The target was a SnoaL-like domain-containing protein from Actinomycetes, or possibly one domain of it: MTTAVETTLAHFNAWTGGDFEEALRHVSPDVVCDTPNGTLTGPEAYRGFMGPFAASLRSSKLLAAFGDDHQALIMYDAETALVADAPGAELHTVRDGLITSIKIIFDRQPFVEARRS

The starting design was an antibody Fv, made up of VH and VL: VH: EVQLVESGGGLVQPGGSLRLSCATSGYNFTRNRIHWMRQAPGKGLEWVAGITPGTGHTSHNQRFMDRFTISVDKSTSTAYMQMNSLRAEDTAVYYCARRGVKDIGDSDETGMVWGQGTLVTVSS VL: DIQMTQSPSSLSASVGDRVTITCRASQDINKVLNWYQQKPGKAPKLLIYYANALESGVPSRFSGSGSGTDYTLTISSLQPEDFATYYCQQTFKTPWTFGQGTKVEIK

Structure prediction before any mutation:
Amino acid sequence: MTTAVETTLAHFNAWTGGDFEEALRHVSPDVVCDTPNGTLTGPEAYRGFMGPFAASLRSSKLLAAFGDDHQALIMYDAETALVADAPGAELHTVRDGLITSIKIIFDRQPFVEARRS
Amino acid sequence: EVQLVESGGGLVQPGGSLRLSCATSGYNFTRNRIHWMRQAPGKGLEWVAGITPGTGHTSHNQRFMDRFTISVDKSTSTAYMQMNSLRAEDTAVYYCARRGVKDIGDSDETGMVWGQGTLVTVSS
Amino acid sequence: DIQMTQSPSSLSASVGDRVTITCRASQDINKVLNWYQQKPGKAPKLLIYYANALESGVPSRFSGSGSGTDYTLTISSLQPEDFATYYCQQTFKTPWTFGQGTKVEIK
């Protein structure tokens, strides 16, 4: 029996460890991902958003993980090629061992500024 | 220092088998995915397969997946590629490589680090 | 599969020259692209990841640019040790694929 936290951590460890394809194995075909930039539906839209972020990653640190049978909440620090300080938080809803809903919160402003440079 | 060292290459007849090894050190083996690439003499590079040591999950280039199997031994931090039913076109230098993302505060090297390669020659 | 097409296949250049190599993907790869340098008998060496991020220890004369489907590696002032074959690689989607390579030769 896999708890929601276990699924979310397997997903987190995969994309932060350079394995985005493994991260996608934990994601439902019907996933909906809410981000500060808008809503993404399906694994390919999610790959288009999160894959490049993962590819740019230099380092990460999980700060906290909490959850119950159905949801998990994580917070982490990240350093990327574009933004040296890119913390994020994610709320996952998990059903049948797959992530069906992702809500991501991060500060958009450093990424906007990095593009102007 | 991150190191990957391939071994197990050699001369083999068509239809034969070889097992390649990729001994690793200097980084968190179970967290970082290992990939096998190959390069035929005078030719370009080709991705063969990858494996996540912690989970055992593999991904394969479909061109090879029925003949090549990859695995890991976590206790020795070593990845393997079993190659069966070898053909002349499989003659190549085989490389292992890993993409690293370190935890904040670690001094491990990041990026894609390649081994020096091991030559497999398939010839009568 | 995502096809990667490099141009040119080879070029001749002198020390000090500015060299430009291009790589075109058959579909948008969102900057998930590496550049490698390979010398004869050696393993490829990563130069650039995420299209324009310089790998640690790589000289600043190397730079990358591009987005979408079109990417460029530039060597601002070619040095003797830069005569090599260069490859682009996408890692956006499996199977991971390489360009066919660009050989940079001494003139």

The site spanned a helical region of the target from Asn13 to Arg25, interrupted by a loop at Gly18 and Asp19, and another from Glu44 to Ser56. It also took in the strand from Arg58 to Lys61 and the loop residues Leu57, Ala81 and Leu82. In the starting design, CDR-H1 and CDR-H2 faced the first region, VL covered much of the second, and CDR-H3 reached along the strand.

Residues are numbered sequentially along each chain, with no antibody numbering scheme. Binder residues carry the label VH or VL, and unlabelled residues belong to the target. Every structure described here, and every gain, loss or lack of change, was computed rather than measured. Each trial was made on the working design, the best up to that point, and compared with it.

Trial 1 tested VH Ile104Pro, and predicted affinity was about the same. The isoleucine, in CDR-H3, had packed against Ser59, Ser60, Lys61 and Asp77, whereas proline kept only the contact with Lys61. Elsewhere, VH Thr110 settled against Arg58 and VL Tyr49 against Ala81. Either these gains offset the loss, or the isoleucine's broad contact with a polar surface had been worth little. The starting design remained the working design.

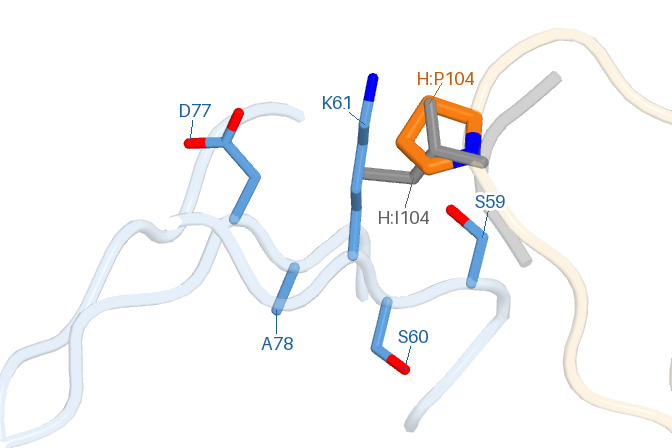
VH Ile104Pro beside Ser59, Ser60, Lys61 and Asp77, with the old side chain gray, the new one orange and target residues blue, as in all the close-ups. Each close-up shows one of several predicted models, with close polar atoms joined by dashes; the description keeps to bonds found in a majority of the models.

In trial 2, VH His57Val + VL Asn30Asp, predicted affinity fell sharply. VH His57 in CDR-H2 had packed against Glu22 and Arg25 and hydrogen-bonded to both, while VL Asn30 in CDR-L1 had rested on Pro52. The variant could not be placed reliably on the target, so its contacts were unknown. Valine cannot make side-chain hydrogen bonds, which offered a plausible explanation, but the new negative charge near Pro52 may also have mattered. Neither replacement was kept.

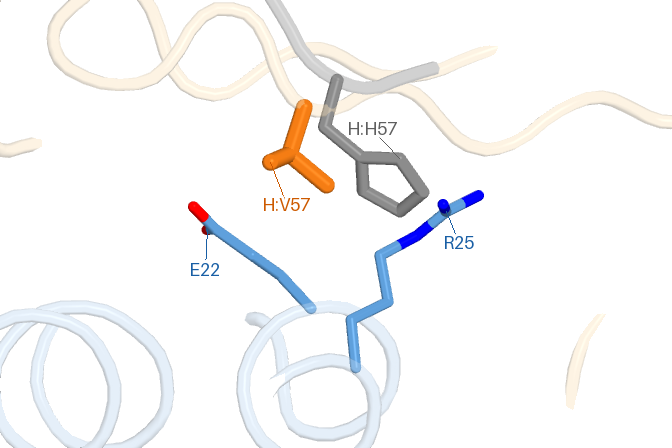
VH His57Val, shown with the target's Glu22 and Arg25.

Trial 3 combined VH Thr52Ser + VH Thr110Phe, and predicted affinity rose. In CDR-H2, the serine preserved the threonine's hydrogen bond to Asp19 and also packed against and hydrogen-bonded to Glu22. Losing a methyl group may have let the hydroxyl fit between the acidic side chains. In CDR-H3, the threonine had only grazed Arg58, whereas phenylalanine packed against it, as aromatic rings often do with arginine. The credit could not be divided, and both replacements entered the working design.

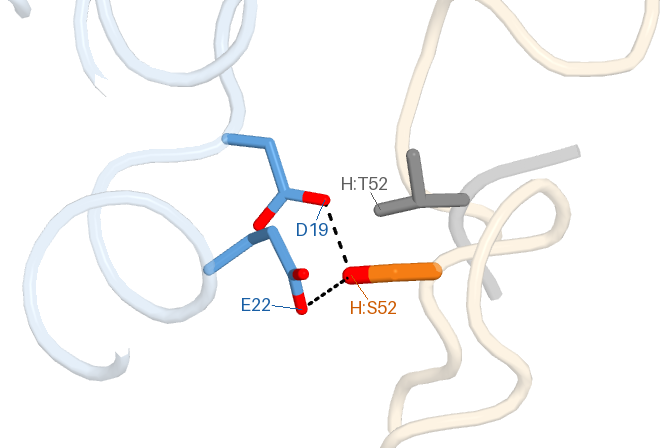
VH Thr52Ser, shown with the target's Asp19 and Glu22.

With VH Arg33Leu + VL Tyr50His in trial 4, predicted affinity was much lower. VH Arg33 in CDR-H1 had packed on Asp19 and formed a salt bridge with it, and VL Tyr50 in CDR-L2 had covered Pro52 and Ser56. No dependable model of the new complex emerged. A branched hydrophobic side chain may have fitted poorly beside Asp19, or the smaller, more polar histidine may have covered the proline less well. The cause stayed open, and the pair was discarded.

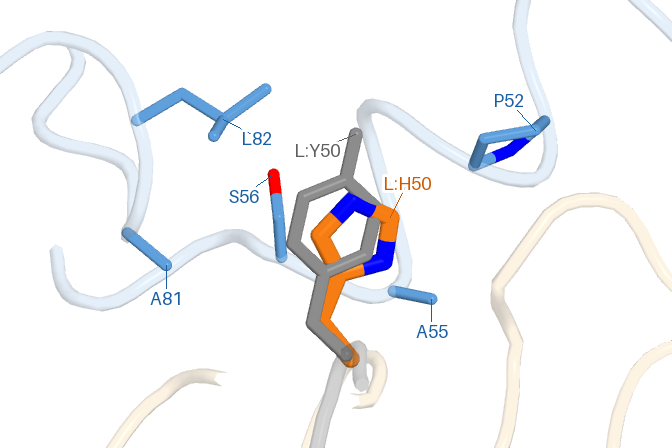
VL Tyr50His, shown with Pro52, Ala55, Ser56, Ala81 and Leu82 of the target.

Trial 5 made the single replacement VH Val101Arg, which lowered predicted affinity. The valine, in CDR-H3, had packed on Leu57, but the arginine lay against Thr16 and Gly17 and found no acidic partner. VH His57 regained a hydrogen bond to Arg25. However, VH Arg31 and VH Asn32 lost their bonds to the backbone of Asn13 and Gly17, respectively, and the backbone of VH Thr58 lost its bond to Arg25. The longer side chain appeared to disturb the seating of neighbouring loops, and valine was retained.

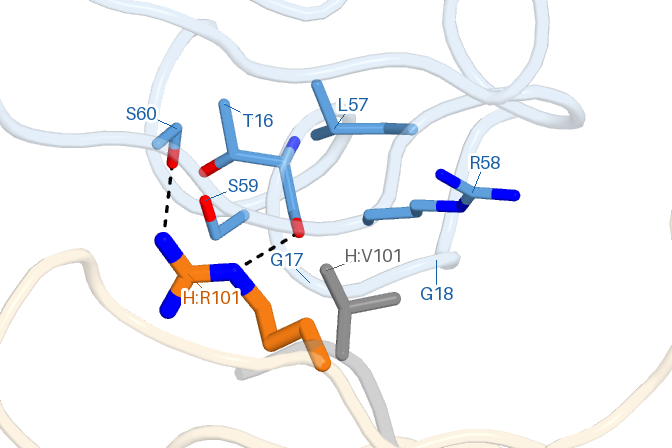
VH Val101Arg among the target's Thr16 to Gly18 and Leu57 to Ser60.

Predicted affinity also fell in trial 6, VH Arg31Asp + VH Val101Leu. The arginine in CDR-H1 had hydrogen-bonded to the backbone of Asn13, whereas the short aspartate, a poor partner for a backbone carbonyl, merely brushed Gly17. The leucine kept the contact with Leu57 and added Thr16 and Arg58, so wider packing did not rescue the pair. The lost hydrogen bond or crowding by the larger side chain could have been responsible. The working design was unchanged.

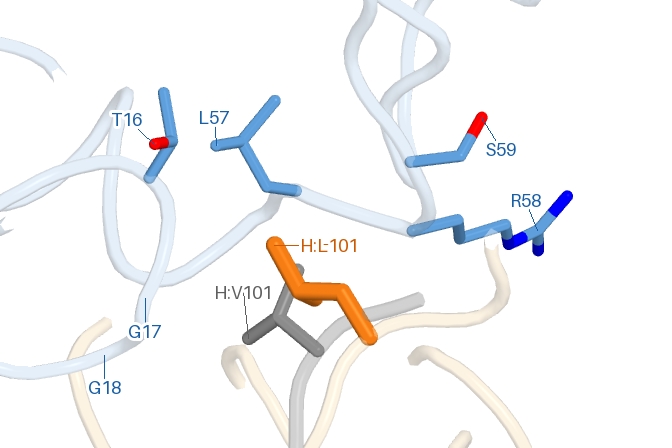
VH Val101Leu, shown with Thr16 to Gly18 and Leu57 to Ser59 of the target.

For trial 7, VH His57Arg, predicted affinity was lower. Histidine had hydrogen-bonded to Glu22 and packed against both Glu22 and Arg25. Arginine formed a salt bridge with Glu22, but it also packed on Arg25, bringing like charges together. Repulsion and the loss of the ring's fit probably outweighed the salt bridge. Histidine, which is polar yet largely uncharged, seemed better suited to this mixed patch and stayed in place.

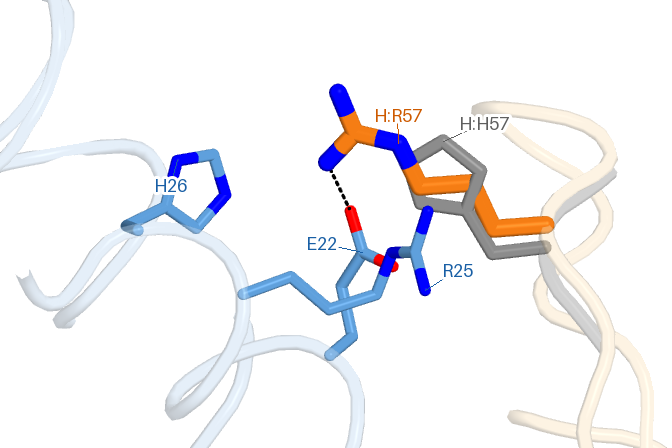
VH His57Arg, shown with the target's Glu22, Arg25 and His26.

Trial 8 introduced VL Tyr49Glu, and predicted affinity dropped. This framework tyrosine had hydrogen-bonded to Arg58, and the glutamate made a salt bridge in its place. VH Val101 also gained packing on Ser59, and VL Tyr50 on Leu82, so the contacts did not explain the outcome. One possibility was that the salt bridge did not repay the cost of stripping water from a carboxylate. The tyrosine was kept.

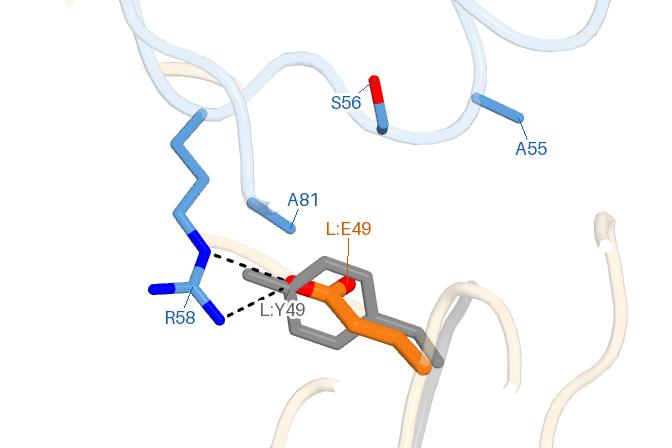
VL Tyr49Glu, shown with Ala55, Ser56, Arg58 and Ala81 of the target.

In trial 9, VH Phe110Tyr + VL Asn30Asp gave a lower predicted affinity. The tyrosine still packed on Arg58 and the aspartate on Pro52, but the backbone hydrogen bond from VH Thr58 to Arg25 disappeared. Neither the added hydroxyl nor the added charge found a polar partner on the target, which may have been costly. VL Asn30Asp had now appeared in two unfavourable pairs, enough to raise suspicion but not to isolate its effect. Both replacements were set aside.

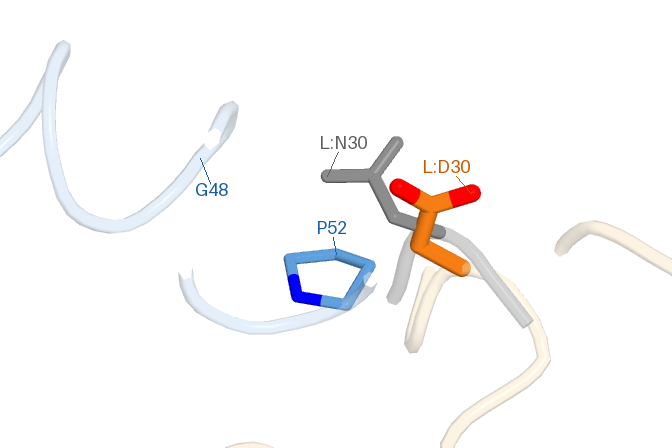
VL Asn30Asp, shown with the target's Gly48 and Pro52.

Trial 10 tested VL Asn30Thr alone, and predicted affinity held roughly level. Threonine packed on Pro52 just as asparagine had. This suggested that the amide was not essential and that another small, neutral side chain could supply the contact. With no clear gain, the working design kept asparagine.

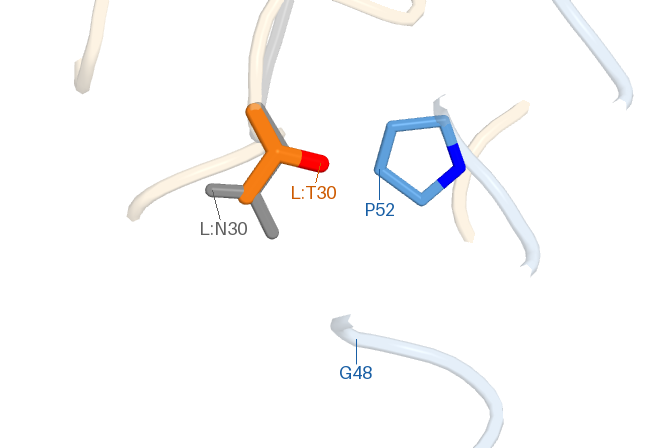
VL Asn30Thr, shown with the target's Gly48 and Pro52.

Trial 11 paired VH Thr55Arg + VH Lys102Trp, and predicted affinity fell steeply. VH Thr55 in CDR-H2 had packed against Glu22 and hydrogen-bonded to it, while VH Lys102 in CDR-H3 had paired backbone to backbone with Arg58. The variant yielded no trustworthy binding arrangement. Both new side chains were bulkier, and either might have obstructed a close approach, even though arginine complemented Glu22 in charge. Neither was carried forward.

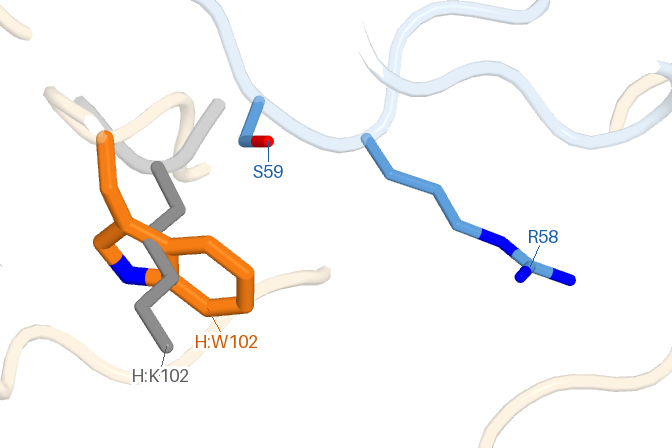
VH Lys102Trp, shown with the target's Arg58 and Ser59.

With VH Ile104Asp in trial 12, predicted affinity was higher. The isoleucine had packed along Ser59, Ser60 and Lys61 and made a backbone hydrogen bond with Ser60, whereas the aspartate packed only on Lys61. Proline had narrowed the contact in much the same way without benefit, so the likely advantage was the negative charge next to the lysine. The replacement joined the working design.

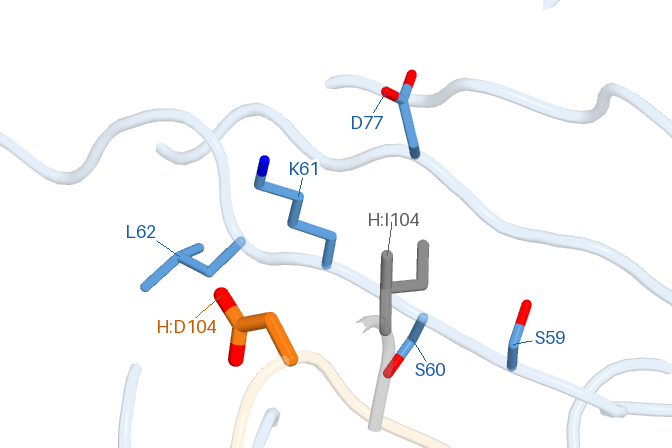
VH Ile104Asp, shown with Ser59 to Leu62 and Asp77 of the target.

In trial 13, VH Thr58Ala + VH Lys102Asn, predicted affinity declined. The alanine in CDR-H2 made no lasting contact with the target, where the threonine's backbone had bonded to Arg25, and VH Ser52 lost its hydrogen bond to Glu22. The asparagine preserved the lysine's backbone bonds to Arg58 and Ser60 and its packing on Ser59. The visible losses thus lay in CDR-H2, but a cost from replacing the lysine could not be excluded. The pair was not adopted.

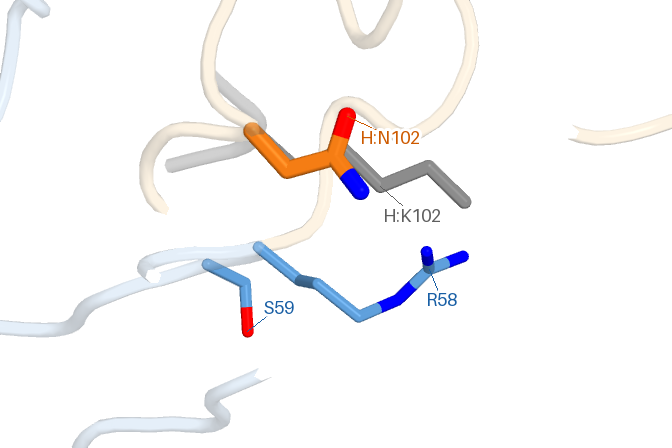
VH Lys102Asn, shown with the target's Arg58 and Ser59.

Trial 14 tested VH Arg33Ala + VH Thr58Ala, and predicted affinity rose. VH Ala33 gave up the salt bridge to Asp19 but still packed against that residue, and it formed a backbone-to-backbone hydrogen bond with Gly17, while VH Asn32 lost its own bond there. VH Val101 gained packing on Ser59, and VL Lys93 came close to the like-charged Arg47. The CDR-H2 losses of trial 13 recurred, so they did not by themselves rule out a gain.

The small alanine may have let CDR-H1 sit closer to the glycine-rich turn, something the leucine of trial 4 would have been less able to do. Neither alanine was tested alone, so this remained an inference. Both entered the working design.

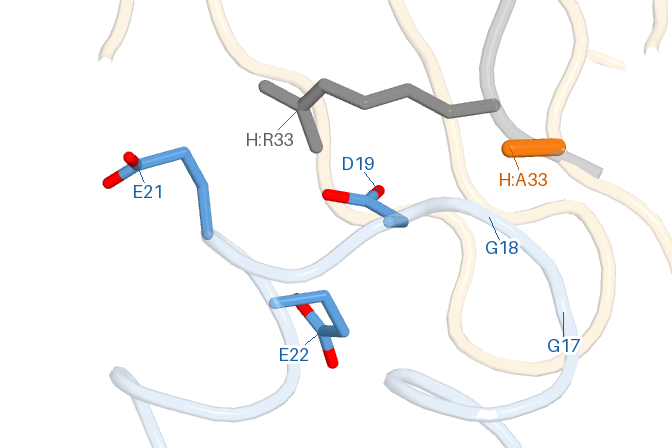
VH Arg33Ala, shown with Gly17, Gly18, Asp19, Glu21 and Glu22 of the target.

The best design overall carried VH Arg33Ala + VH Thr52Ser + VH Thr58Ala + VH Ile104Asp + VH Thr110Phe, with VL unchanged. Its predicted affinity was far higher than that of the starting design, and its interface was modelled with confidence, including a salt bridge between VH Asp104 and Lys61.

Its sequence was: VH: EVQLVESGGGLVQPGGSLRLSCATSGYNFTRNAIHWMRQAPGKGLEWVAGISPGTGHASHNQRFMDRFTISVDKSTSTAYMQMNSLRAEDTAVYYCARRGVKDDGDSDEFGMVWGQGTLVTVSS VL: DIQMTQSPSSLSASVGDRVTITCRASQDINKVLNWYQQKPGKAPKLLIYYANALESGVPSRFSGSGSGTDYTLTISSLQPEDFATYYCQQTFKTPWTFGQGTKVEIK

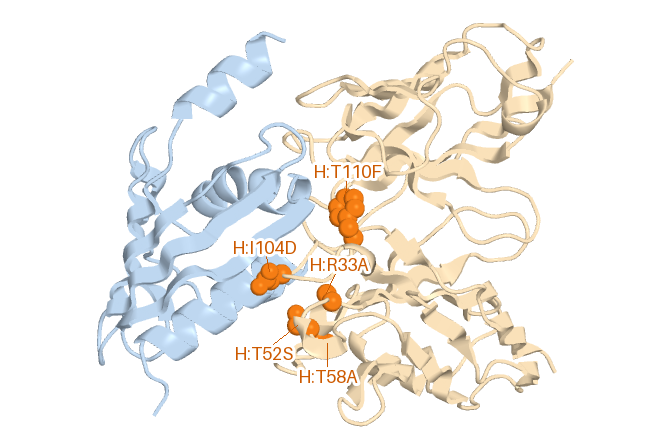
The whole final complex, with the target pale blue, the binder pale orange and the side chains that differ from the start as orange spheres.

Against this target, the predictions favored a close fit to the backbone from Asn13 to Gly18, with hydrogen bonds from VH Arg31 and VH His35 and a small residue at VH 33. Around Asp19, Glu22 and Arg25, they favored compact polar side chains, namely VH Ser52, VH Thr55 and VH His57. Along the strand, the preferred design had valine at VH 101, backbone pairing through VH Lys102, an acid at VH 104 facing Lys61, and VH Phe110 and VL Tyr49 against Arg58. The helix around Pro52 was covered by VL Val32, VL Tyr50 and VL Phe92, with a small neutral residue sufficient at VL 30, while VL Lys93 paired with Glu44.

The predictions disfavored arginine at VH 57 or VH 101 and glutamate at VL 49. Evidence from paired replacements also argued, less firmly, against extra bulk at VH 55 or VH 102 and an acid at VH 31 or VL 30. A salt bridge alone was a poor guide to predicted affinity, and a charged side chain was favored only where it also seemed to suit the space and its neighbours.